Side-chain recognition of a bacterial peroxiredoxin by a nanobody

The target is a bacterial thioredoxin-dependent peroxiredoxin: MPATTLVDGEGKTIELREKIGRPLVVYFYPKDDTFGCTKEACTFRDHYEDFLGAGADVIGVSRDDAESHAKFKAQNRLPFMLLTDPGGKVANAWNVKGPLGLPGRVTFVFDKAGVLRHKFESAIRFGKHVEEALEMVKKLARG

The starting binder is a nanobody, numbered sequentially along its chain: DVQLQASGGGSVQAGGSLRLSCVASQNNVNFQFMGWYRQVPGSQRERVALIINGVILYAGSVEGRFTISRDNAKNSIYLQMNNLKPEDSAVYYCRAAAGRDYWGQGTQVTVSS

Predicted starting complex, target first:
């Protein structure tokens, strides 16, 4: 897992390496309040307890600021963390580039040791991002 | 080991009310979520109501009629079920997680028309 400098809803710097010790799903998305990003976030929401039940957590990352994330979470009842990537620095470091300086739509699954076990990139297959991540997390829980 | 004990089921006529309870055997476990699910024979379990990270999620079919609440001191959740319909008849299960899933034994709810 590469080093990160992400920002939470209170302006605190978050280092994802400090979350090593449990499987972690990190998904990048272009922008809050768009059709595709809303569909993807709500699909993760609808399966979030299954991720937790398998011992994993889910984090969403975009360039949107804390106020945008708070509104997006409230409007869609999103129970997982959304973090800000200022200037797209983490997206660039993780090779998650999209058009017009926005991140692409990519989902990563890290195991409890911080080793990348799954990566899926698709601009339009919102459900598959969630389905494959959950499948990998369940596999990691078994063994 | 943690055990979840669901209770409060029974038979009621349509329009009636029931209150389900789910109590964890250990009150020193910090569950990441707690919730209620139901299952009709031959079908998969479906989410009814869930409390997770301060967010409450309801199935569309029960929203406005059912209310979930949680007592953190007792590691308990409750489901107040009002205006019950025959389609609410099922075995109701509580679920929680703390690093792994825990399921209760279930309690039968039967709503007659």
């Amino acid at each position: 897992m590469p080093a990160t400098t992400l920002v939470d809803g209170e302006g605190k710097t978050i280092e994802l390496r400090e979350k090593i010790g449990r499987p972690l799903v990190v998904y990048f998305y272009p922008k809050d309040d768009t059709f595709g990003c809303t569909k993807e976030a709500c699909t993760f929401r609808d399966h979030y307890e299954d991720f937790l039940g398998a011992g994993a957590d889910v984090i969403g990352v975009s360039r949107d600021d804390a106020e945008s994330h708070a509104k997006f979470k409230a409007q869609n009842r999103l129970p997982f963390m959304l973090l800000t990537d200022p200037g797209g620095k983490v997206a660039n470091a993780w090779n998650v580039k999209g058009p017009l300086g926005l991140p692409g739509r990519v989902t990563f699954v890290f195991d409890k040791a911080g080793v990348l076990r799954h990566k899926f990139e698709s601009a339009i297959r919102f459900g598959k991002h969630v389905e494959e991540a959950l499948e990998m997390v369940k596999k990691l829980a078994r063994g | 080991d943690v055990q979840l004990q669901a209770s409060g089921g029974g038979s009621v006529q349509a329009g009636g009310s029931l209150r389900l309870s789910c109590v964890a055997s250990q009150n020193n476990v910090n569950f990441q979520f707690m919730g209620w699910y139901r299952q009709v024979p031959g079908s998969q379990r479906e989410r009814v109501a869930l409390i997770i990270n301060g967010v409450i999620l309801y199935a569309g079919s029960v929203e406005g009629r059912f209310t979930i609440s949680r007592d953190n001191a007792k590691n308990s959740i409750y489901l107040q079920m009002n205006n019950l319909k025959p389609e609410d008849s099922a075995v109701y299960y509580c679920r929680a997680a703390a690093g792994r899933d825990y399921w209760g034994q279930g309690t039968q709810v039967t709503v007659s028309s």

Every structure and effect described here comes from computational prediction, and none is measured.

The first candidate carries p.Phe33Tyr in CDR1, which in terms of predicted binding makes it inferior to the parent sequence, the best design up to that point. The binder's Phe33 rests against Glu49 and Leu52 on a target helix. Tyrosine keeps these contacts and adds a hydrogen bond to the Glu49 backbone, so the contacts do not explain the decline. The substitution is not kept.

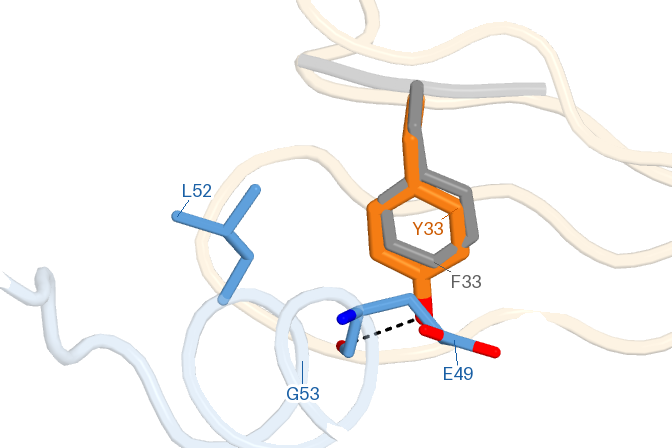
The p.Phe33Tyr site with target Glu49, Leu52 and Gly53, showing the old side chain in gray, the new one in orange and target residues in blue. Here and below, any dashes link polar atoms that lie close in one sampled model; the text goes by what most predictions agree on, which may be fewer bonds.

If p.Gly99Gln is engineered into CDR3, the target is expected to find the binder an essentially unchanged partner. Gly99 only grazes the target from Leu52 to Gly55, and glutamine is similarly peripheral, although it reaches toward target Arg22. Elsewhere, binder Arg47 gains a salt bridge to target Asp46, while binder Ile52 loses contact with target Glu49 and Leu52. These shifts may offset each other, and the parent sequence stays.

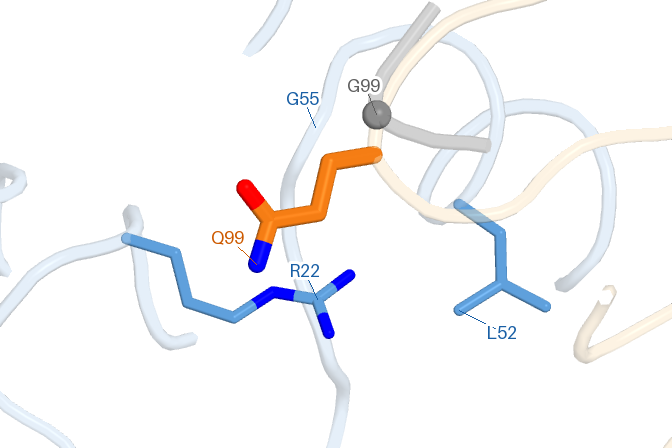
The p.Gly99Gln site with target Arg22, Leu52 and Gly55.

Following p.Leu50Ile in CDR2, the modelled complex is about equally stable. Both isomers lie against target Glu49, suggesting that this contact tolerates a different branching of the same hydrocarbon bulk. Leucine is retained.

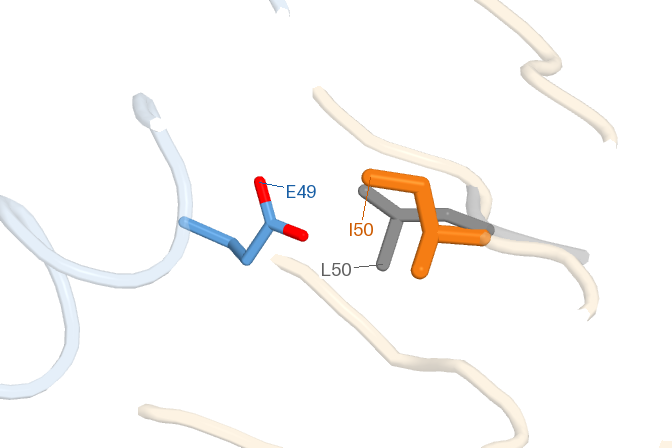
The p.Leu50Ile site with target Glu49.

For binding the target, p.Phe33Tyr + p.Ala97Gly + p.Ala98Ser is predicted to make the binder superior to the parent sequence. The ring at position 33 now touches target Gly53 as well as Glu49 and Leu52. In CDR3, Gly97 gives up alanine's faint contacts, and position 98 has no persistent contact before or after. Binder Gly99 gains a main-chain hydrogen bond with target Leu52, binder Asp101 loses its own with Gly53, and binder Arg47 forms a salt bridge to Asp46. Because tyrosine alone is unfavorable, the gain presumably depends on the CDR3 changes, perhaps through glycine letting the loop settle differently. No single substitution can be credited, and all three pass into the new parent sequence.

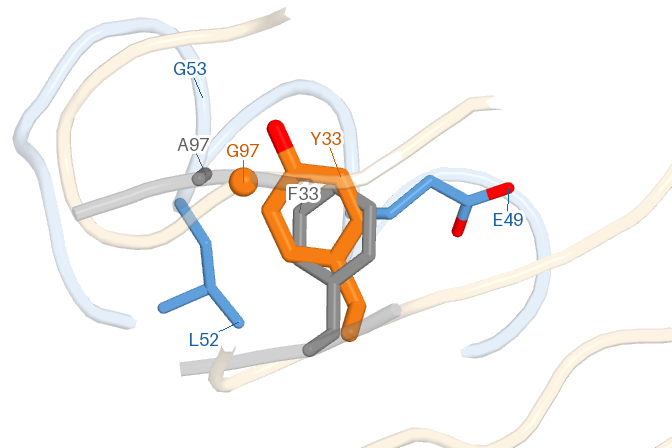
The p.Phe33Tyr and p.Ala97Gly sites with target Glu49, Leu52 and Gly53.

With p.Tyr33Phe + p.Ile52Leu + p.Gly99Arg, the target is predicted to find the binder a looser partner. Phenylalanine preserves the ring's contacts. In CDR2, Ile52 fits against target Tyr48, Glu49, Leu52 and Pro79, whereas leucine no longer reaches the target's Leu52. Arg99 trades the main-chain bond with that leucine for one with Gly55 and brings its positive charge against target Arg22. Despite a new hydrogen bond from binder Arg47 to the target's Arg45 backbone, repulsion and poorer packing could both contribute to the loss. The set is discarded.

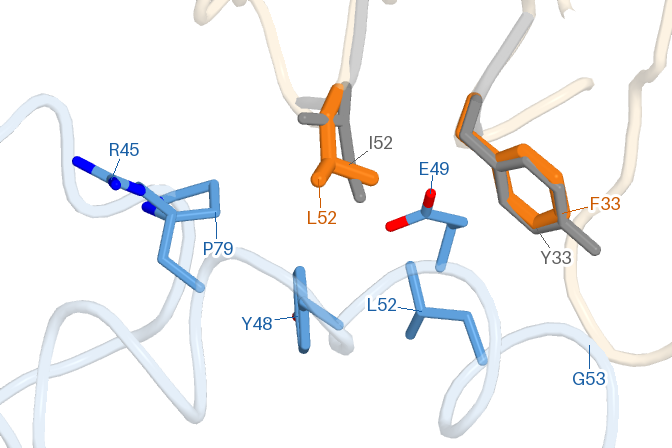
The p.Ile52Leu and p.Tyr33Phe sites with target Arg45, Tyr48, Glu49, Leu52, Gly53 and Pro79.

After p.Ile52Val + p.Val55Tyr + p.Arg95Tyr, the complex is computed to be far less stable, and no reliable binding arrangement emerges. In the parent sequence, Val55 of CDR2 sits against Arg77 and Pro79 in a target loop, and Arg95 of CDR3 forms salt bridges with target Glu49 and Asp50. The candidate shortens Ile52, enlarges Val55 and removes that positive charge all at once, so the cause cannot be assigned. None of the changes is kept.

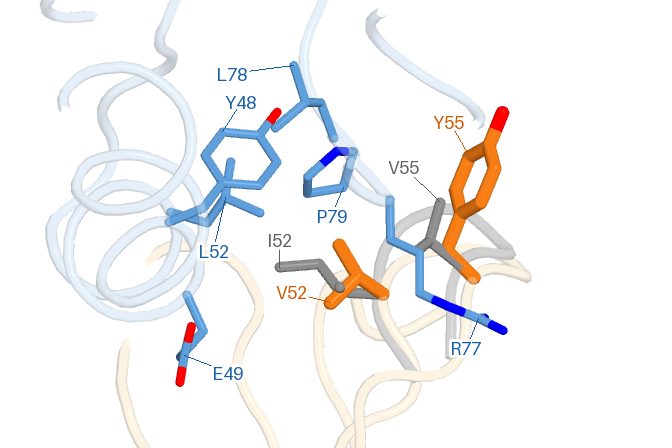
The p.Val55Tyr and p.Ile52Val sites, overlaid on the parent's pose, with target Tyr48, Glu49, Leu52, Arg77, Leu78 and Pro79.

In terms of predicted binding, p.Arg95Asn alone makes the binder far inferior to the parent sequence, again without a dependable pose. Asparagine is short and neutral, and cannot replace arginine's salt bridges to target Glu49 and Asp50. This isolated change suggests that charge pairing with the acidic helix anchors the complex, and that its loss could suffice to explain the preceding result. Arg95 stays.

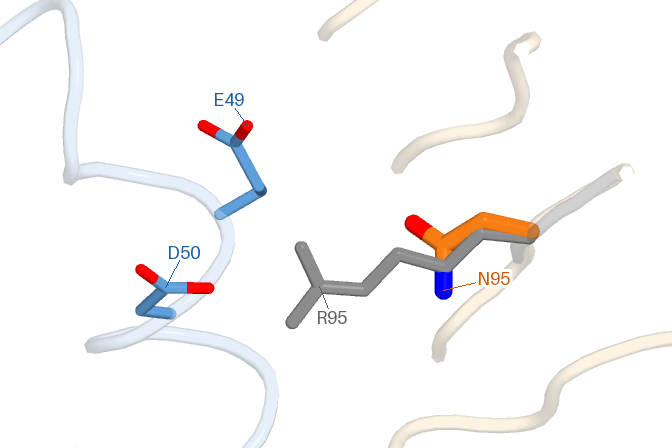
The p.Arg95Asn site, overlaid on the parent's pose, with target Glu49 and Asp50.

If p.Tyr33Trp is introduced, the target is expected to find the binder a much looser partner. Tryptophan keeps contact with target Glu49 but loses Leu52 and Gly53, and the main-chain bond between binder Gly99 and target Leu52 disappears. The larger indole probably cannot lie against the helix as a single ring does. Tyrosine is retained.

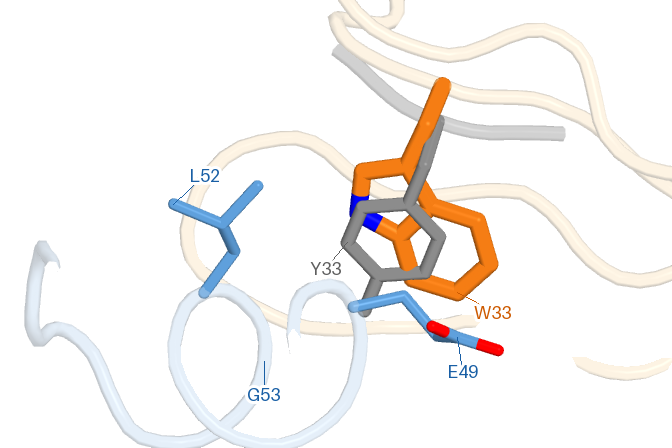
The p.Tyr33Trp site with target Glu49, Leu52 and Gly53.

Following p.Tyr33Phe + p.Ile52Val + p.Asp101Asn, the predicted stability of the complex is about the same. Phenylalanine makes the same contacts as tyrosine. Valine holds target Tyr48 and Pro79 but no longer reaches Glu49 or Leu52, while Asn101 in CDR3 adds a hydrogen bond to the backbone of target Gly53, which aspartate only rests against. The bond may compensate for the lost packing. The set is tolerated but not adopted.

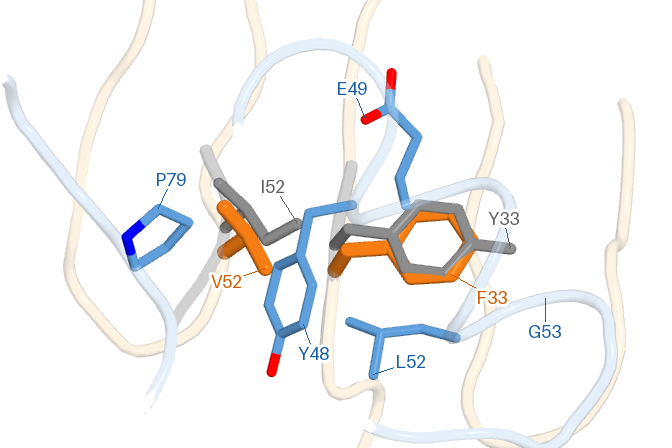
The p.Ile52Val and p.Tyr33Phe sites with target Tyr48, Glu49, Leu52, Gly53 and Pro79.

As a binder of the target, the candidate with p.Gly99Asp is predicted to be superior to the parent sequence. Glycine's main-chain bond with target Leu52 is lost, and aspartate merely brushes Arg22 and the stretch from Leu52 to Gly55. No salt bridge appears, so direct contacts do not explain the gain. Longer-range attraction to target Arg22 is plausible, and would fit both the indifferent result with glutamine and the decline of the candidate containing arginine. Asp99 joins the parent sequence.

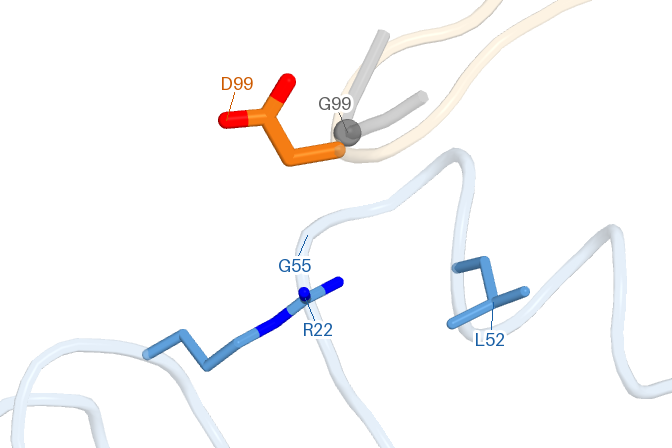
The p.Gly99Asp site with target Arg22, Leu52 and Gly55.

If p.Tyr33Phe + p.Ser98Ala + p.Asp99Gly is built in, the target is predicted to find the binder a looser partner. The ring contacts persist, while alanine loses serine's marginal contact with target Arg22 and Leu52. Binder Gly99 and Asp101 form main-chain hydrogen bonds with target Gly55 and Gly53, respectively, yet these do not prevent the decline. Removing the favorable Asp99 is a likely contributor, though it is not isolated here. The parent sequence stands.

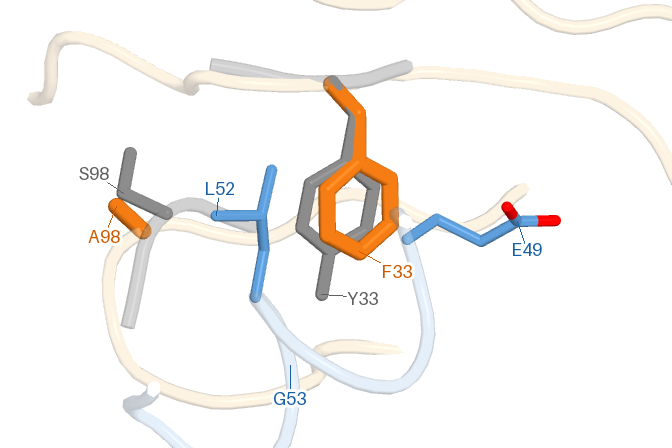
The p.Tyr33Phe and p.Ser98Ala sites with target Glu49, Leu52 and Gly53.

Following p.Ile52Phe + p.Arg95Asn + p.Asp101Asn, the modelled complex is much less stable and cannot be placed with confidence. The candidate gives up the salt bridge from Arg95 to target Asp50, through a substitution already damaging by itself. Little can therefore be learned about phenylalanine beside target Tyr48 and Pro79, or asparagine beside Gly53. The set is dropped.

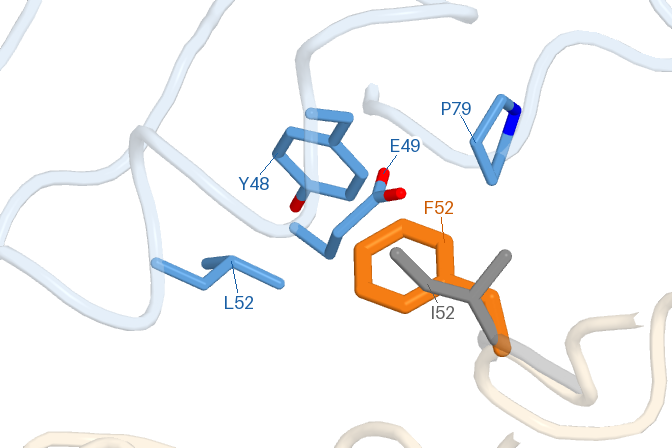
The p.Ile52Phe site, overlaid on the parent's pose, with target Tyr48, Glu49, Leu52 and Pro79.

In predicted binding, p.Asp101Ser leaves the binder inferior to the parent sequence. Both residues make only glancing contact with target Gly53, but with serine the binder's Tyr33 loses its own contact with that glycine. Position 101 may thus act indirectly, helping to seat neighboring parts of the binder. Aspartate is kept.

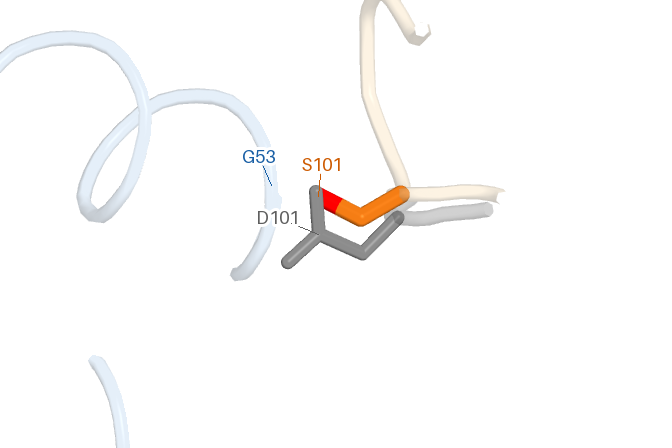
The p.Asp101Ser site with target Gly53.

Given p.Ser98Ile, the target is expected to find the binder a looser partner. Isoleucine, like serine, only skims target Arg22 and Leu52, and a new hydrogen bond from binder Arg47 to the target's Asp46 backbone brings no net benefit. The contacts offer no clear cause, although a branched hydrophobic side chain with little to bury against may suit this loop poorly. Serine stays.

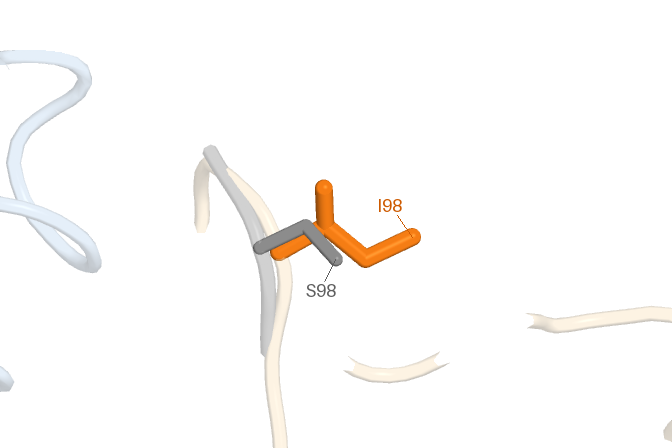
The p.Ser98Ile site, with no target residue close enough to be drawn.

After p.Leu57Asp in CDR2, the complex is predicted to be less stable. Leucine lies against target Arg45 and Arg77. Aspartate forms salt bridges with both, but also approaches the like charge of target Asp46, and binder Ile52 loses contact with target Leu52. Repulsion, the cost of desolvating a carboxylate and reduced packing probably outweigh the new ion pairs. Arginine has a hydrocarbon stem as well as a charged tip, and can be a good partner for leucine, which is retained.

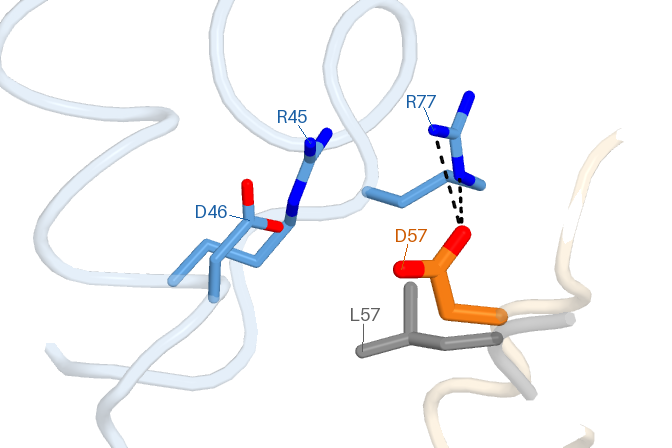
The p.Leu57Asp site with target Arg45, Asp46 and Arg77.

With respect to binding, p.Asn53Tyr + p.Arg95Ile + p.Ser98Phe is predicted to make the binder far inferior to the parent sequence, with no trustworthy pose. The candidate replaces Asn53 of CDR2, which hydrogen-bonds to the backbone of target Pro79, adds bulk at position 98 and removes the charge that pairs with target Asp50. The result matches every other loss of Arg95, so the aromatic substitutions cannot be judged separately. None is carried forward.

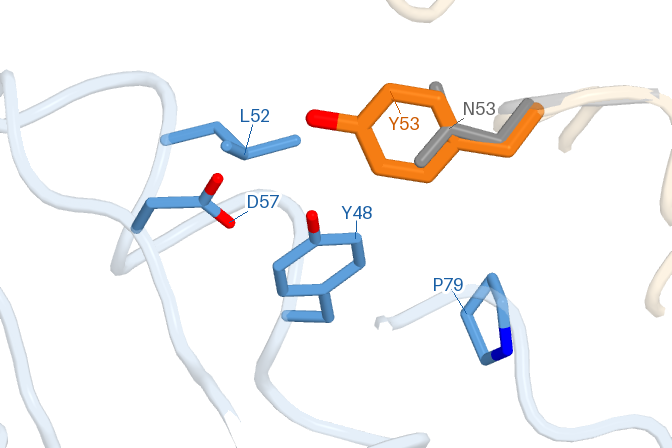
The p.Asn53Tyr site, overlaid on the parent's pose, with target Tyr48, Leu52, Asp57 and Pro79.

If p.Gln32Met + p.Tyr33Asn + p.Leu57Asp is engineered in, the target is expected to find the binder a far looser partner, and no convincing arrangement is obtained. In the parent sequence, Gln32 and Tyr33 of CDR1 both lean on target Leu52. Losing the ring plausibly compounds the known penalty of Asp57, while methionine's role remains unresolved. The parent sequence is kept.

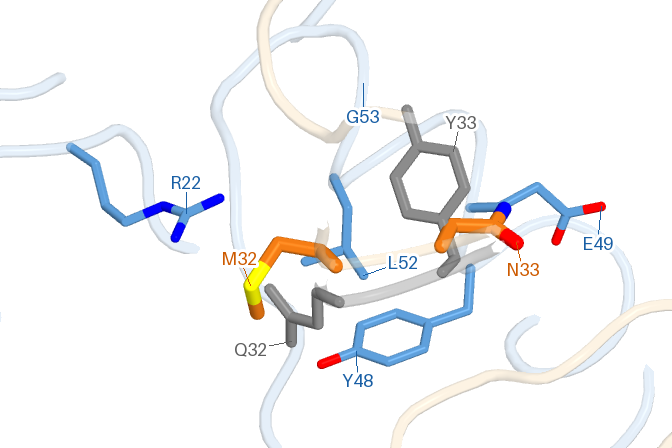
The p.Tyr33Asn and p.Gln32Met sites, overlaid on the parent's pose, with target Arg22, Tyr48, Glu49, Leu52 and Gly53.

The best design overall carries p.Phe33Tyr + p.Ala97Gly + p.Ala98Ser + p.Gly99Asp. It is predicted to bind far better than the starting nanobody, although its modelled interface is only moderately confident.

Its sequence is: DVQLQASGGGSVQAGGSLRLSCVASQNNVNFQYMGWYRQVPGSQRERVALIINGVILYAGSVEGRFTISRDNAKNSIYLQMNNLKPEDSAVYYCRAGSDRDYWGQGTQVTVSS

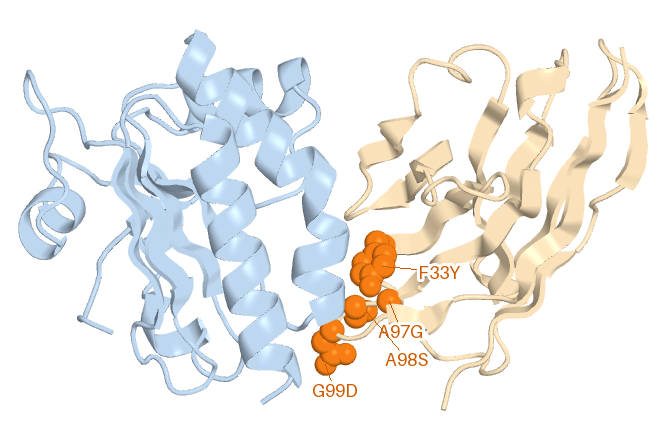
The whole final complex, with the target in pale blue, the binder in pale orange and side chains that differ from the start as orange spheres.

The predictions favor a binder that meets the target's acidic helix with positive and polar groups. Arg95, paired with target Asp50, has the strongest support. Framework Arg47, paired with Asp46 and Glu49, and Tyr37, hydrogen-bonded to Glu49, also serve this surface but are untested by substitution. Position 33 appears to need a single aromatic ring over target Glu49, Leu52 and Gly53, with Gln32 alongside. In CDR2, the favored design has aliphatic side chains: leucine or isoleucine at 50 against Glu49, Ile52 against the patch around Tyr48 and Pro79, and Val55 and Leu57 against the target's arginines, while Asn53 bonds to the Pro79 backbone.

At the rim, the predictions favor Gly97 and Ser98 in combination with Tyr33, aspartate at 99 near target Arg22, and retention of Asp101. They disfavor removing Arg95, tryptophan at 33, aspartate at 57, isoleucine at 98, serine at 101 and, less certainly, positive charge at 99. On this surface, an added hydrogen bond or salt bridge is not enough by itself to improve predicted binding.